Engineer: The target is a SnoaL-like protein from Cocleimonas.

Target sequence: MSAERKIDFLYESAEQVEIAFYKAFGEGDFLLMESLFADSGVSSTHPNNSTIIGRKKVVDNWEFLLEGIPQTTINREVLSVTKAPGIEIHLVLESFVADIITGELSEVYATNVYVLQENGWRLQTQHASLPKQASFNTEFFYKDKNVMSMQMSKSLN

Starting binder: MSRKREIARLFRELIEEALKKVTTEEEAKEALKKALEKFYKEAIERGLAKDREEAEKFAEDLITYSPYFRAAIAEKIAENRKKAEQ

Modelled complex:
């Protein structure tokens, strides 16, 4: 993958970047996803995950996710927009189907920070969190809930 | 394709194959448990993971994106239910 391919995308507004981001996320389009990020100051925090700092690490992580997770439909609603010269901050509510029988939705709050560069608008930071009562459920993948060995990993979040 | 991309793609392929015909959450749980065991074996056999612990870590990393991963599974079950009803 050529580093110069990301320069071919021109985004004229933060809104265009945001539309492209959720399209890339839902469709699993890594080339589009990679094109969105700023040259510097990049970070990403996925729900219940540690913050990833640095453009290369953030982009590599998105490639891993988009290659490894099946496509999903993301419904979004912009809850607030804050604007200043060369920067926009959007609070977005992301909704996913959580229970196919009831149609219950799972919700994620994302704060997305967009910055204006010489080559157009870019996504600099995305920070997403779960509602208070949301919890991760891995029962589909764990063979046995019997924890006999050591580890401490304690998720409070 | 990098090693990390190959591992991720292997994971998704096995998950999608496991979910092709499941129509309930219980069927999905059983199919996914089997798919995980197959993923660990295949990742090691292909040299993508050095041992089971490393393969489990890759799968855990993908699973920890809970709302996104869970939603993808729910959508697949819904699609299969629609096909079964028609």
């Amino acid at each position: 993958m050529s580093a110069e391919r990301k320069i071919d995308f021109l985004y004229e507004s933060a809104e265009q970047v945001e539309i492209a981001f959720y399209k890339a996320f839902g469709e699993g389009d890594f080339l589009l996803m990679e094109s969105l990020f700023a040259d510097s100051g990049v970070s990403s925090t996925h729900p219940n995950n540690s913050t990833i700092i640095g453009r290369k690490k953030v982009v590599d992580n998105w490639e891993f996710l988009l290659e490894g997770i099946p496509q999903t439909t993301i419904n979004r609603e912009v809850l607030s927009v804050t604007k200043a010269p060369g920067i926009e901050i959007h609070l977005v509510l992301e909704s996913f189907v959580a229970d196919i029988i009831t149609g219950e939705l799972s919700e994620v709050y994302a704060t997305n920070v967009y910055v204006l560069q010489e080559n157009g608008w870019r996504l600099q930071t995305q920070h997403a969190s779960l509602p208070k009562q949301a919890s991760f459920n891995t029962e589909f993948f764990y063979k046995d809930k019997n924890v006999m060995s050591m580890q401490m990993s304690k998720s409070l979040n | 394709m990098s090693r990390k991309r190959e591992i991720a793609r292997l994971f998704r392929e096995l998950i999608e194959e496991a979910l092709k015909k499941v129509t309930t959450e219980e069927e999905a749980k059983e199919a996914l448990k089997k798919a995980l065991e197959k993923f660990y074996k295949e990742a090691i056999e292909r040299g993508l993971a050095k041992d089971r612990e490393e393969a489990e870590k890759f799968a855990e990393d993908l699973i920890t994106y809970s709302p996104y991963f869970r939603a993808a599974i729910a959508e697949k079950i819904a699609e299969n239910r629609k096909k079964a009803e028609q």

Analyst: All structures and binding effects here are computed predictions, not measurements.

Engineer: Rate phenylalanine in place of the binder's Leu32, glutamine in place of Leu62 and lysine in place of Arg70: helps, hurts, or neutral?

Analyst: Hurts badly, in the prediction. Leu32 and Arg70 lay against target Phe140, and Leu62 against target Phe64, Leu65 and Ile69. Polar glutamine may suit that greasy patch poorly, but no reliable pose emerges to separate the mutations.

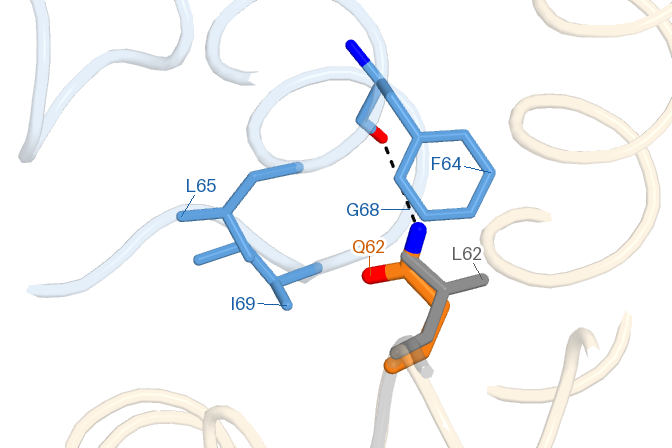
Glutamine in place of Leu62 near target Phe64, Leu65 and Ile69, with old side chains gray, new ones orange and target residues blue. Here and below, any dashes link polar atoms that lie close in one sampled model; a bond that most other predictions lack is treated as absent in the text.

Engineer: For tighter binding, is glutamine in place of Asp61, with glycine in place of Ala74, worth synthesizing?

Analyst: Probably not; predicted binding looks unchanged. Gln61 rests on target Phe64 as aspartate did, and position 74 still only grazes the target.

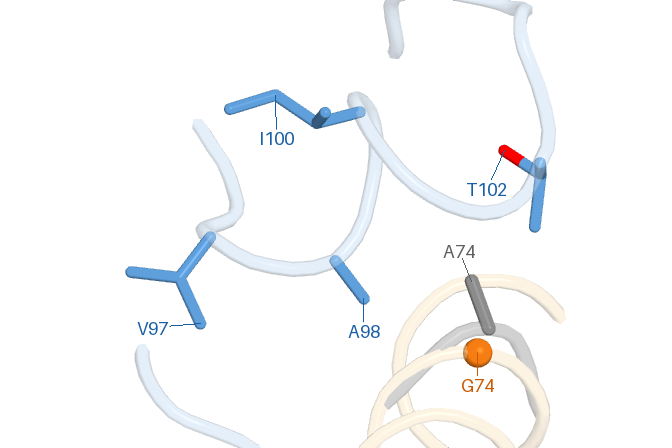
Glycine in place of Ala74 near target Val97, Ala98 and Ile100.

Engineer: What are tyrosine in place of Arg12, glutamine in place of Lys29 and phenylalanine in place of Tyr68 likely to do?

Analyst: Likely diminish binding sharply. Arg12 hydrogen-bonded to the target backbone at Leu66 and Glu67, Tyr68 bonded to target Glu94, and Lys29 hardly made contact. Losing those bonds could matter, though this design has no trustworthy pose.

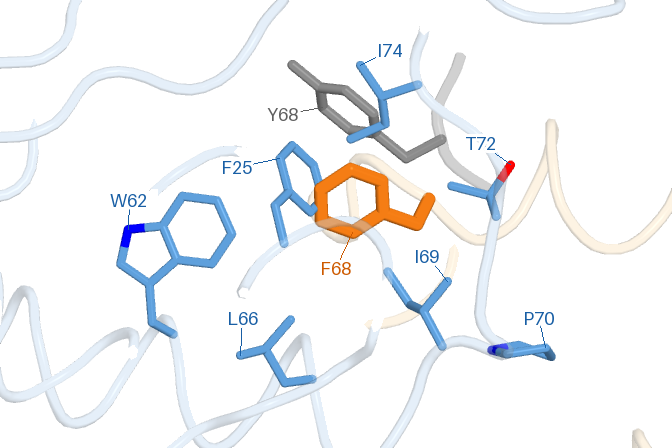
Phenylalanine in place of Tyr68, overlaid on the earlier pose, near target Phe25, Trp62 and Leu66.

Engineer: How would you rate glycine in place of Leu62 with phenylalanine in place of Ile63?

Analyst: Neutral, as modelled. The pose shifts, and Phe63 leaves target Phe141 to cover Leu62's former patch, target Phe64, Leu65, Gly68 and Ile69. One hydrophobic side chain seems to substitute for another.

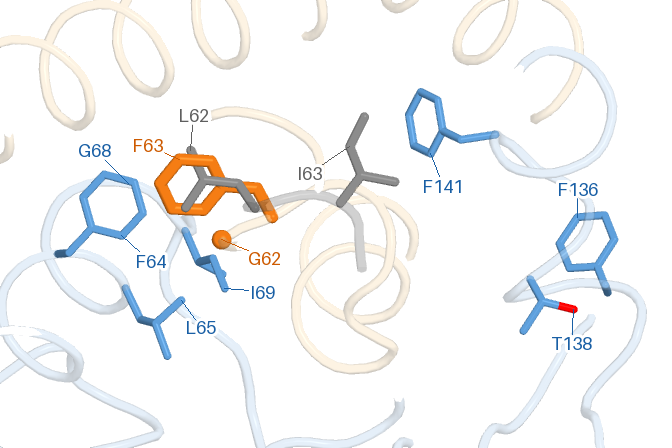
Glycine in place of Leu62 and phenylalanine in place of Ile63, near target Phe64, Leu65 and Ile69.

Engineer: Is a design with leucine in place of Phe11, glycine in place of Ala72 and valine in place of Ala78 worth making?

Analyst: No, it probably binds far worse. Position 11 loses a faint contact, and Gly72 gives up alanine's snug fit on target Pro70, although Val78 adds target Asp99. Glycine may also destabilize the helix.

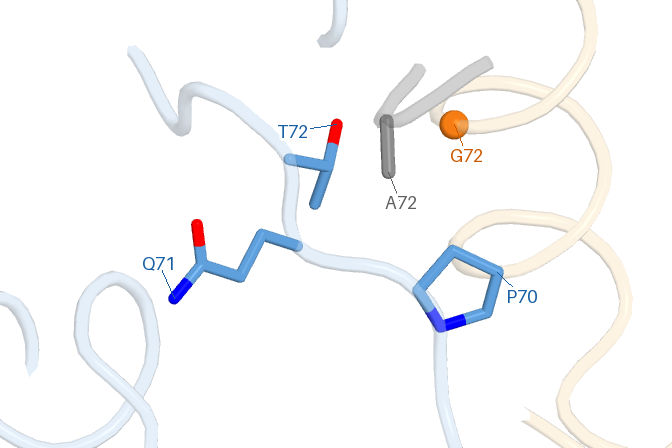
Glycine in place of Ala72 near target Pro70, Gln71 and Thr72.

Engineer: What should I expect from arginine in place of Lys4, lysine in place of Arg70 and leucine in place of Ala74?

Analyst: Likely enhanced binding, making this the parent sequence. Arg4 stays on target Phe64, and position 70 leaves target Phe140. Leu74 packs against target Val97, Ala98 and Ile100, where alanine scarcely reached. That added hydrophobic contact is a plausible cause, though not isolated.

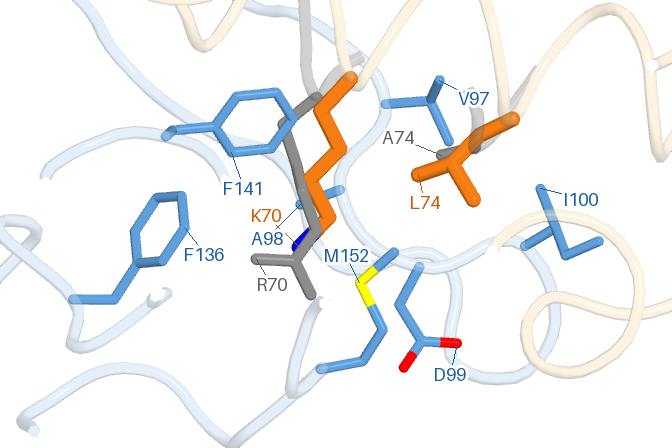
Lysine in place of Arg70 and leucine in place of Ala74, near target Val97, Ala98, Ile100 and Phe136.

Engineer: Rate lysine in place of Arg12, phenylalanine in place of Leu36 and glutamine in place of Leu62.

Analyst: Predicted to hurt greatly. Phe36 gains target Phe141, but Lys12 loses target Pro70 and moves its backbone bond from target Leu66 to Ile69. Gln62 bonds to the target backbone yet loses target Leu65, again suggesting a poor match for this nonpolar surface.

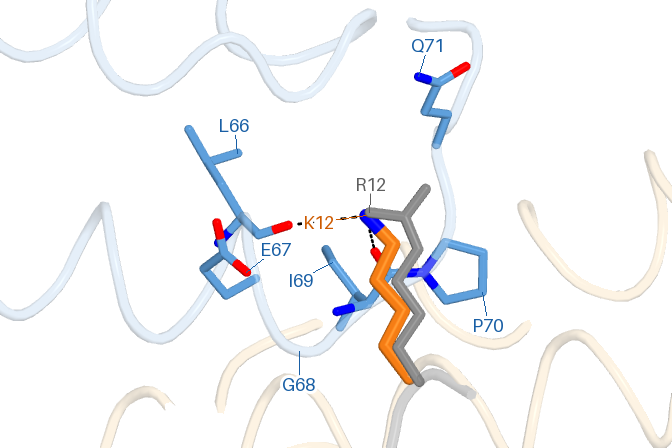
Lysine in place of Arg12 beside target Leu66 through Gln71.

Engineer: Is leucine in place of Ile15, with isoleucine in place of Tyr65, worth synthesizing?

Analyst: Yes, it is predicted to bind better and becomes the parent sequence. Leu15 settles onto target Pro70, which isoleucine only brushed. Ile65 keeps target His46 and Leu65 while dropping tyrosine's hydrogen bond to target Asn61, so that bond appears dispensable.

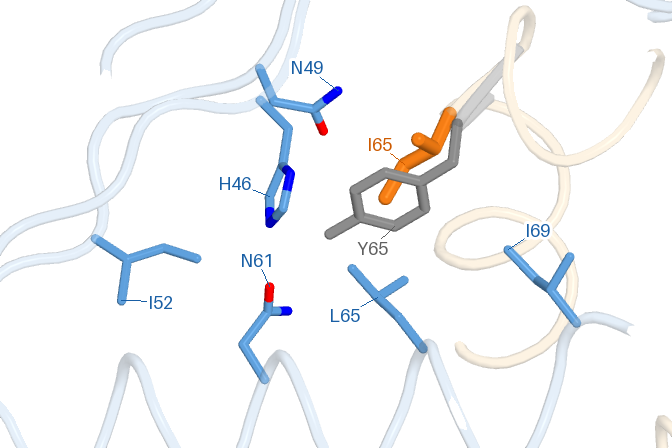
Isoleucine in place of Tyr65 near target His46, Asn61 and Leu65.

Engineer: What are lysine in place of Arg4, methionine in place of Leu36 and tyrosine in place of Leu74 likely to do?

Analyst: Likely diminish binding. Lys4 retains target Phe64, and Met36 makes no lasting contact. Tyr74 keeps target Ala98 but loses Val97 and Ile100, perhaps because its flat ring fits less well than leucine.

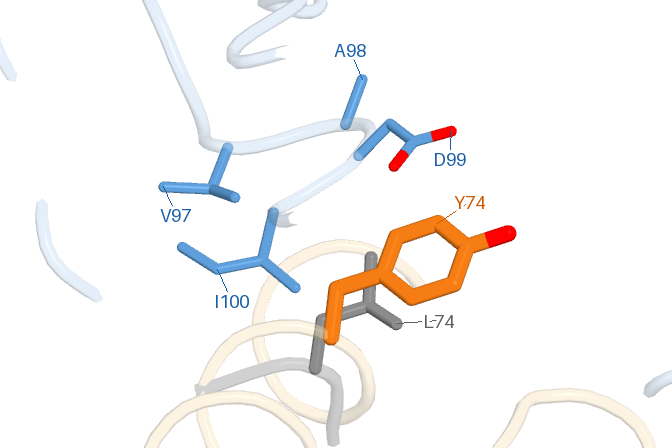
Tyrosine in place of Leu74 beside target Val97 through Ile100.

Engineer: Do leucine in place of Ala72, arginine in place of Glu75 and aspartate in place of Arg81 help or hurt?

Analyst: They hurt heavily in the model, and the pose moves. Arg75 loses glutamate's hydrogen bonds to target Thr72 and Thr73, Asp81 loses target Ile100, and Leu72, possibly too bulky, only skims target Pro70.

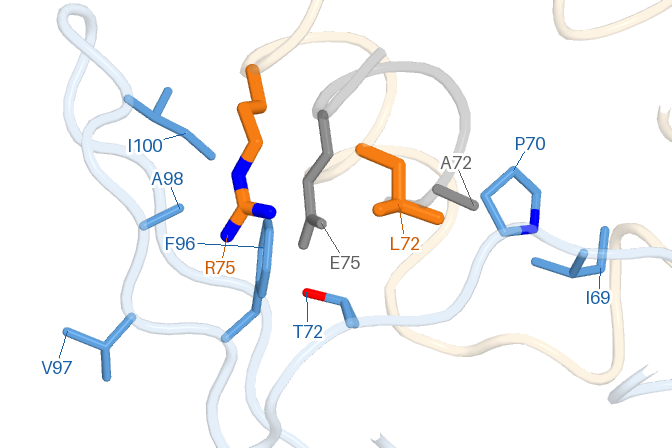
Leucine in place of Ala72 and arginine in place of Glu75, near target Pro70, Thr72 and Ala98.

Engineer: Should I make isoleucine in place of Glu37 with leucine in place of Thr64?

Analyst: No, it probably binds worse. Ile37 loses a marginal contact, while Leu64 gains target Tyr142 and a backbone bond to target Asn49. Elsewhere, Lys70 slips off target Phe141 and Leu74 off target Val97, which may outweigh the gains.

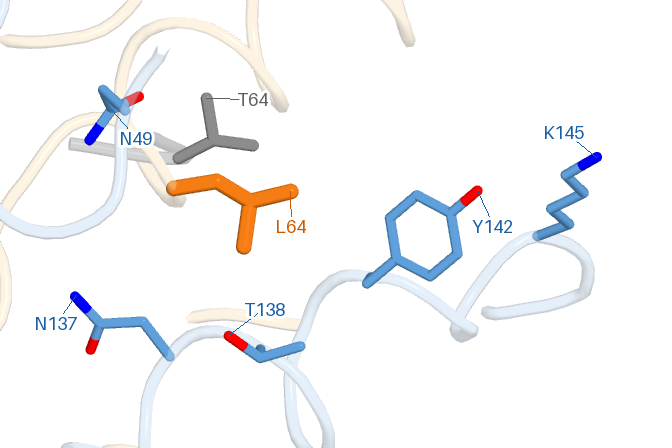
Leucine in place of Thr64 near target Asn49 and Tyr142.

Engineer: What is valine in place of Glu25, with phenylalanine in place of Lys29, likely to do?

Analyst: Likely nothing to binding. Both positions leave target Phe140, Val25 for target Ser153 and Leu156, and Phe29 for target Met148 and Ser149. The trade appears even.

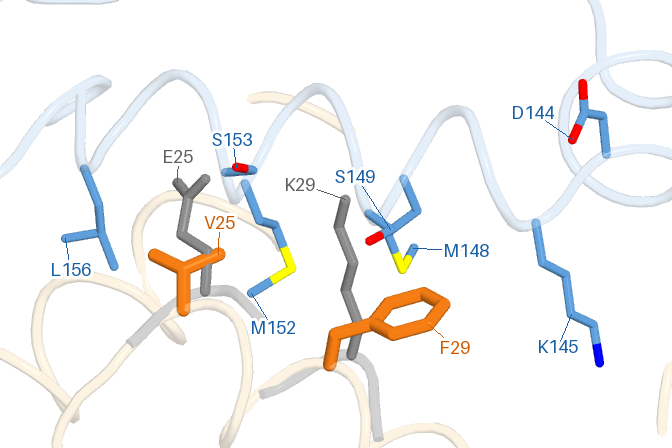
Valine in place of Glu25 and phenylalanine in place of Lys29, near target Met148, Ser149, Ser153 and Leu156.

Engineer: Rate aspartate in place of Glu56 with valine in place of Phe69.

Analyst: Expected to hurt. Asp56 loses only faint contacts, and Val69 keeps target Phe141 while adding target Ile69. Lys70 does lose target Phe141, but the contacts don't clearly explain the decline.

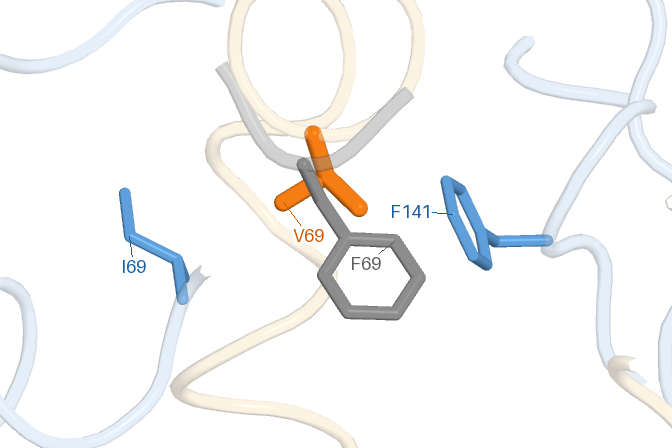
Valine in place of Phe69 near target Ile69 and Phe141.

Engineer: Is tryptophan in place of Tyr40, with phenylalanine in place of Ala59, worth synthesizing?

Analyst: Probably not; computed binding is about the same. Neither original residue held the target, and the larger rings add only Phe59's light touch on target Tyr142.

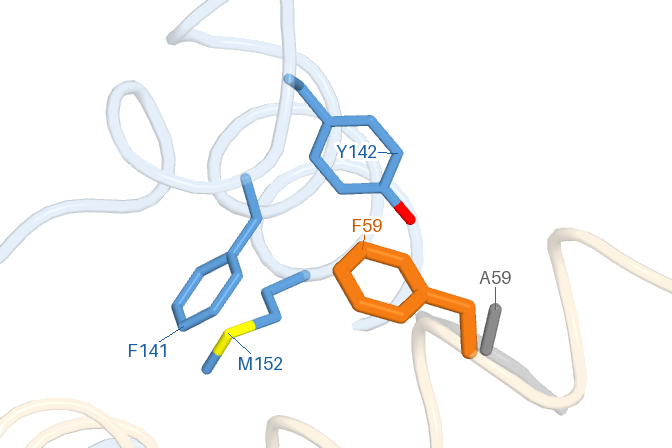
Phenylalanine in place of Ala59 near target Phe141, Tyr142 and Met152.

Engineer: What are methionine in place of Ala35, asparagine in place of Glu60 and valine in place of Ile73 likely to do?

Analyst: Likely enhance binding, and this becomes the parent sequence. Position 35 stays off the interface, and Val73 keeps target Phe140 but loses Phe141. Position 60 trades packing on target Met152 for a hydrogen bond to target Tyr142, a possible source of the gain.

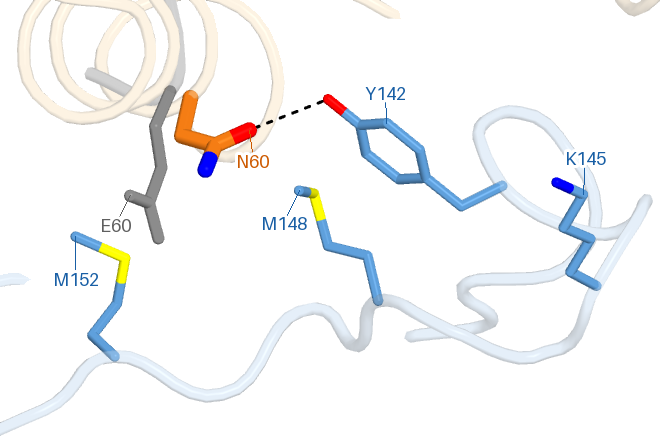
Asparagine in place of Glu60 near target Tyr142 and Met152.

Engineer: Rate isoleucine in place of Leu32 with glycine in place of Ser66.

Analyst: Predicted to help, so both are kept. Ile32 loses target Phe141, and Gly66, like serine, makes only light contact. Nearby Tyr68, however, gains a hydrogen bond to target His46 and packs on target Leu65. A more flexible loop may let it settle there.

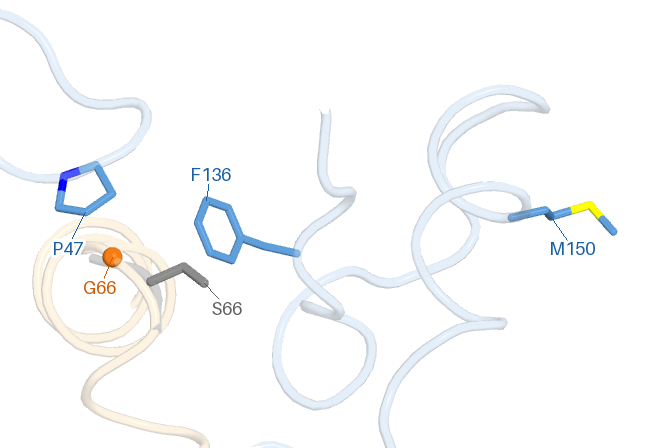
Glycine in place of Ser66 near target Pro47 and Phe136.

Engineer: Which design is best overall?

Analyst: That last one, predicted to bind far better than the start, with a confidently modelled interface: MSRRREIARLFRELLEEALKKVTTEEEAKEAIKKMLEKFYKEAIERGLAKDREEAEKFANDLITIGPYFKAAVLEKIAENRKKAEQ

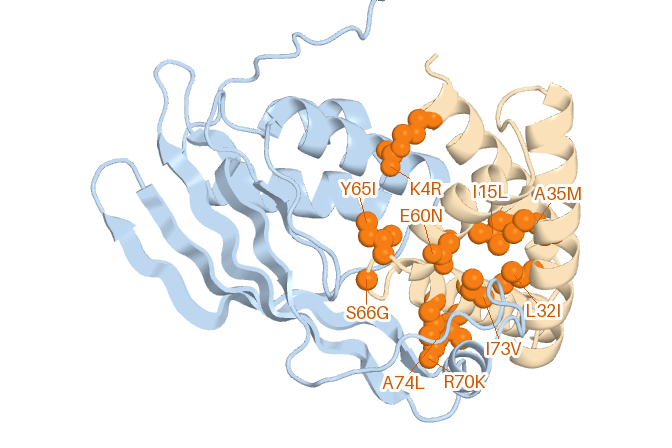
The final complex, target pale blue and binder pale orange, with side chains that differ from the start as orange spheres.

Engineer: What does this target want from a binder?

Analyst: The predictions favor hydrophobic cover where it fits: leucine at binder position 62 over target Phe64 and Ile69, Leu15 and a small Ala72 on target Pro70, Ile65 on target His46 and Leu65, and Leu74 against target Val97 through Ile100. Binder Pro67 and Tyr68 cover target Phe96.

They also favor keeping the binder's polar anchors: Arg12 to the target backbone, Glu75 to target Thr72 and Thr73, Asn60 to target Tyr142, and Tyr68 to target His46. Binder Arg5 and Arg9 form salt bridges with target Glu63 and Glu67.

They disfavor designs that replace Arg12, Ala72 or Glu75, or carry glutamine at 62 or tyrosine at 74. Every mutation came with others, so these individual preferences remain inferences.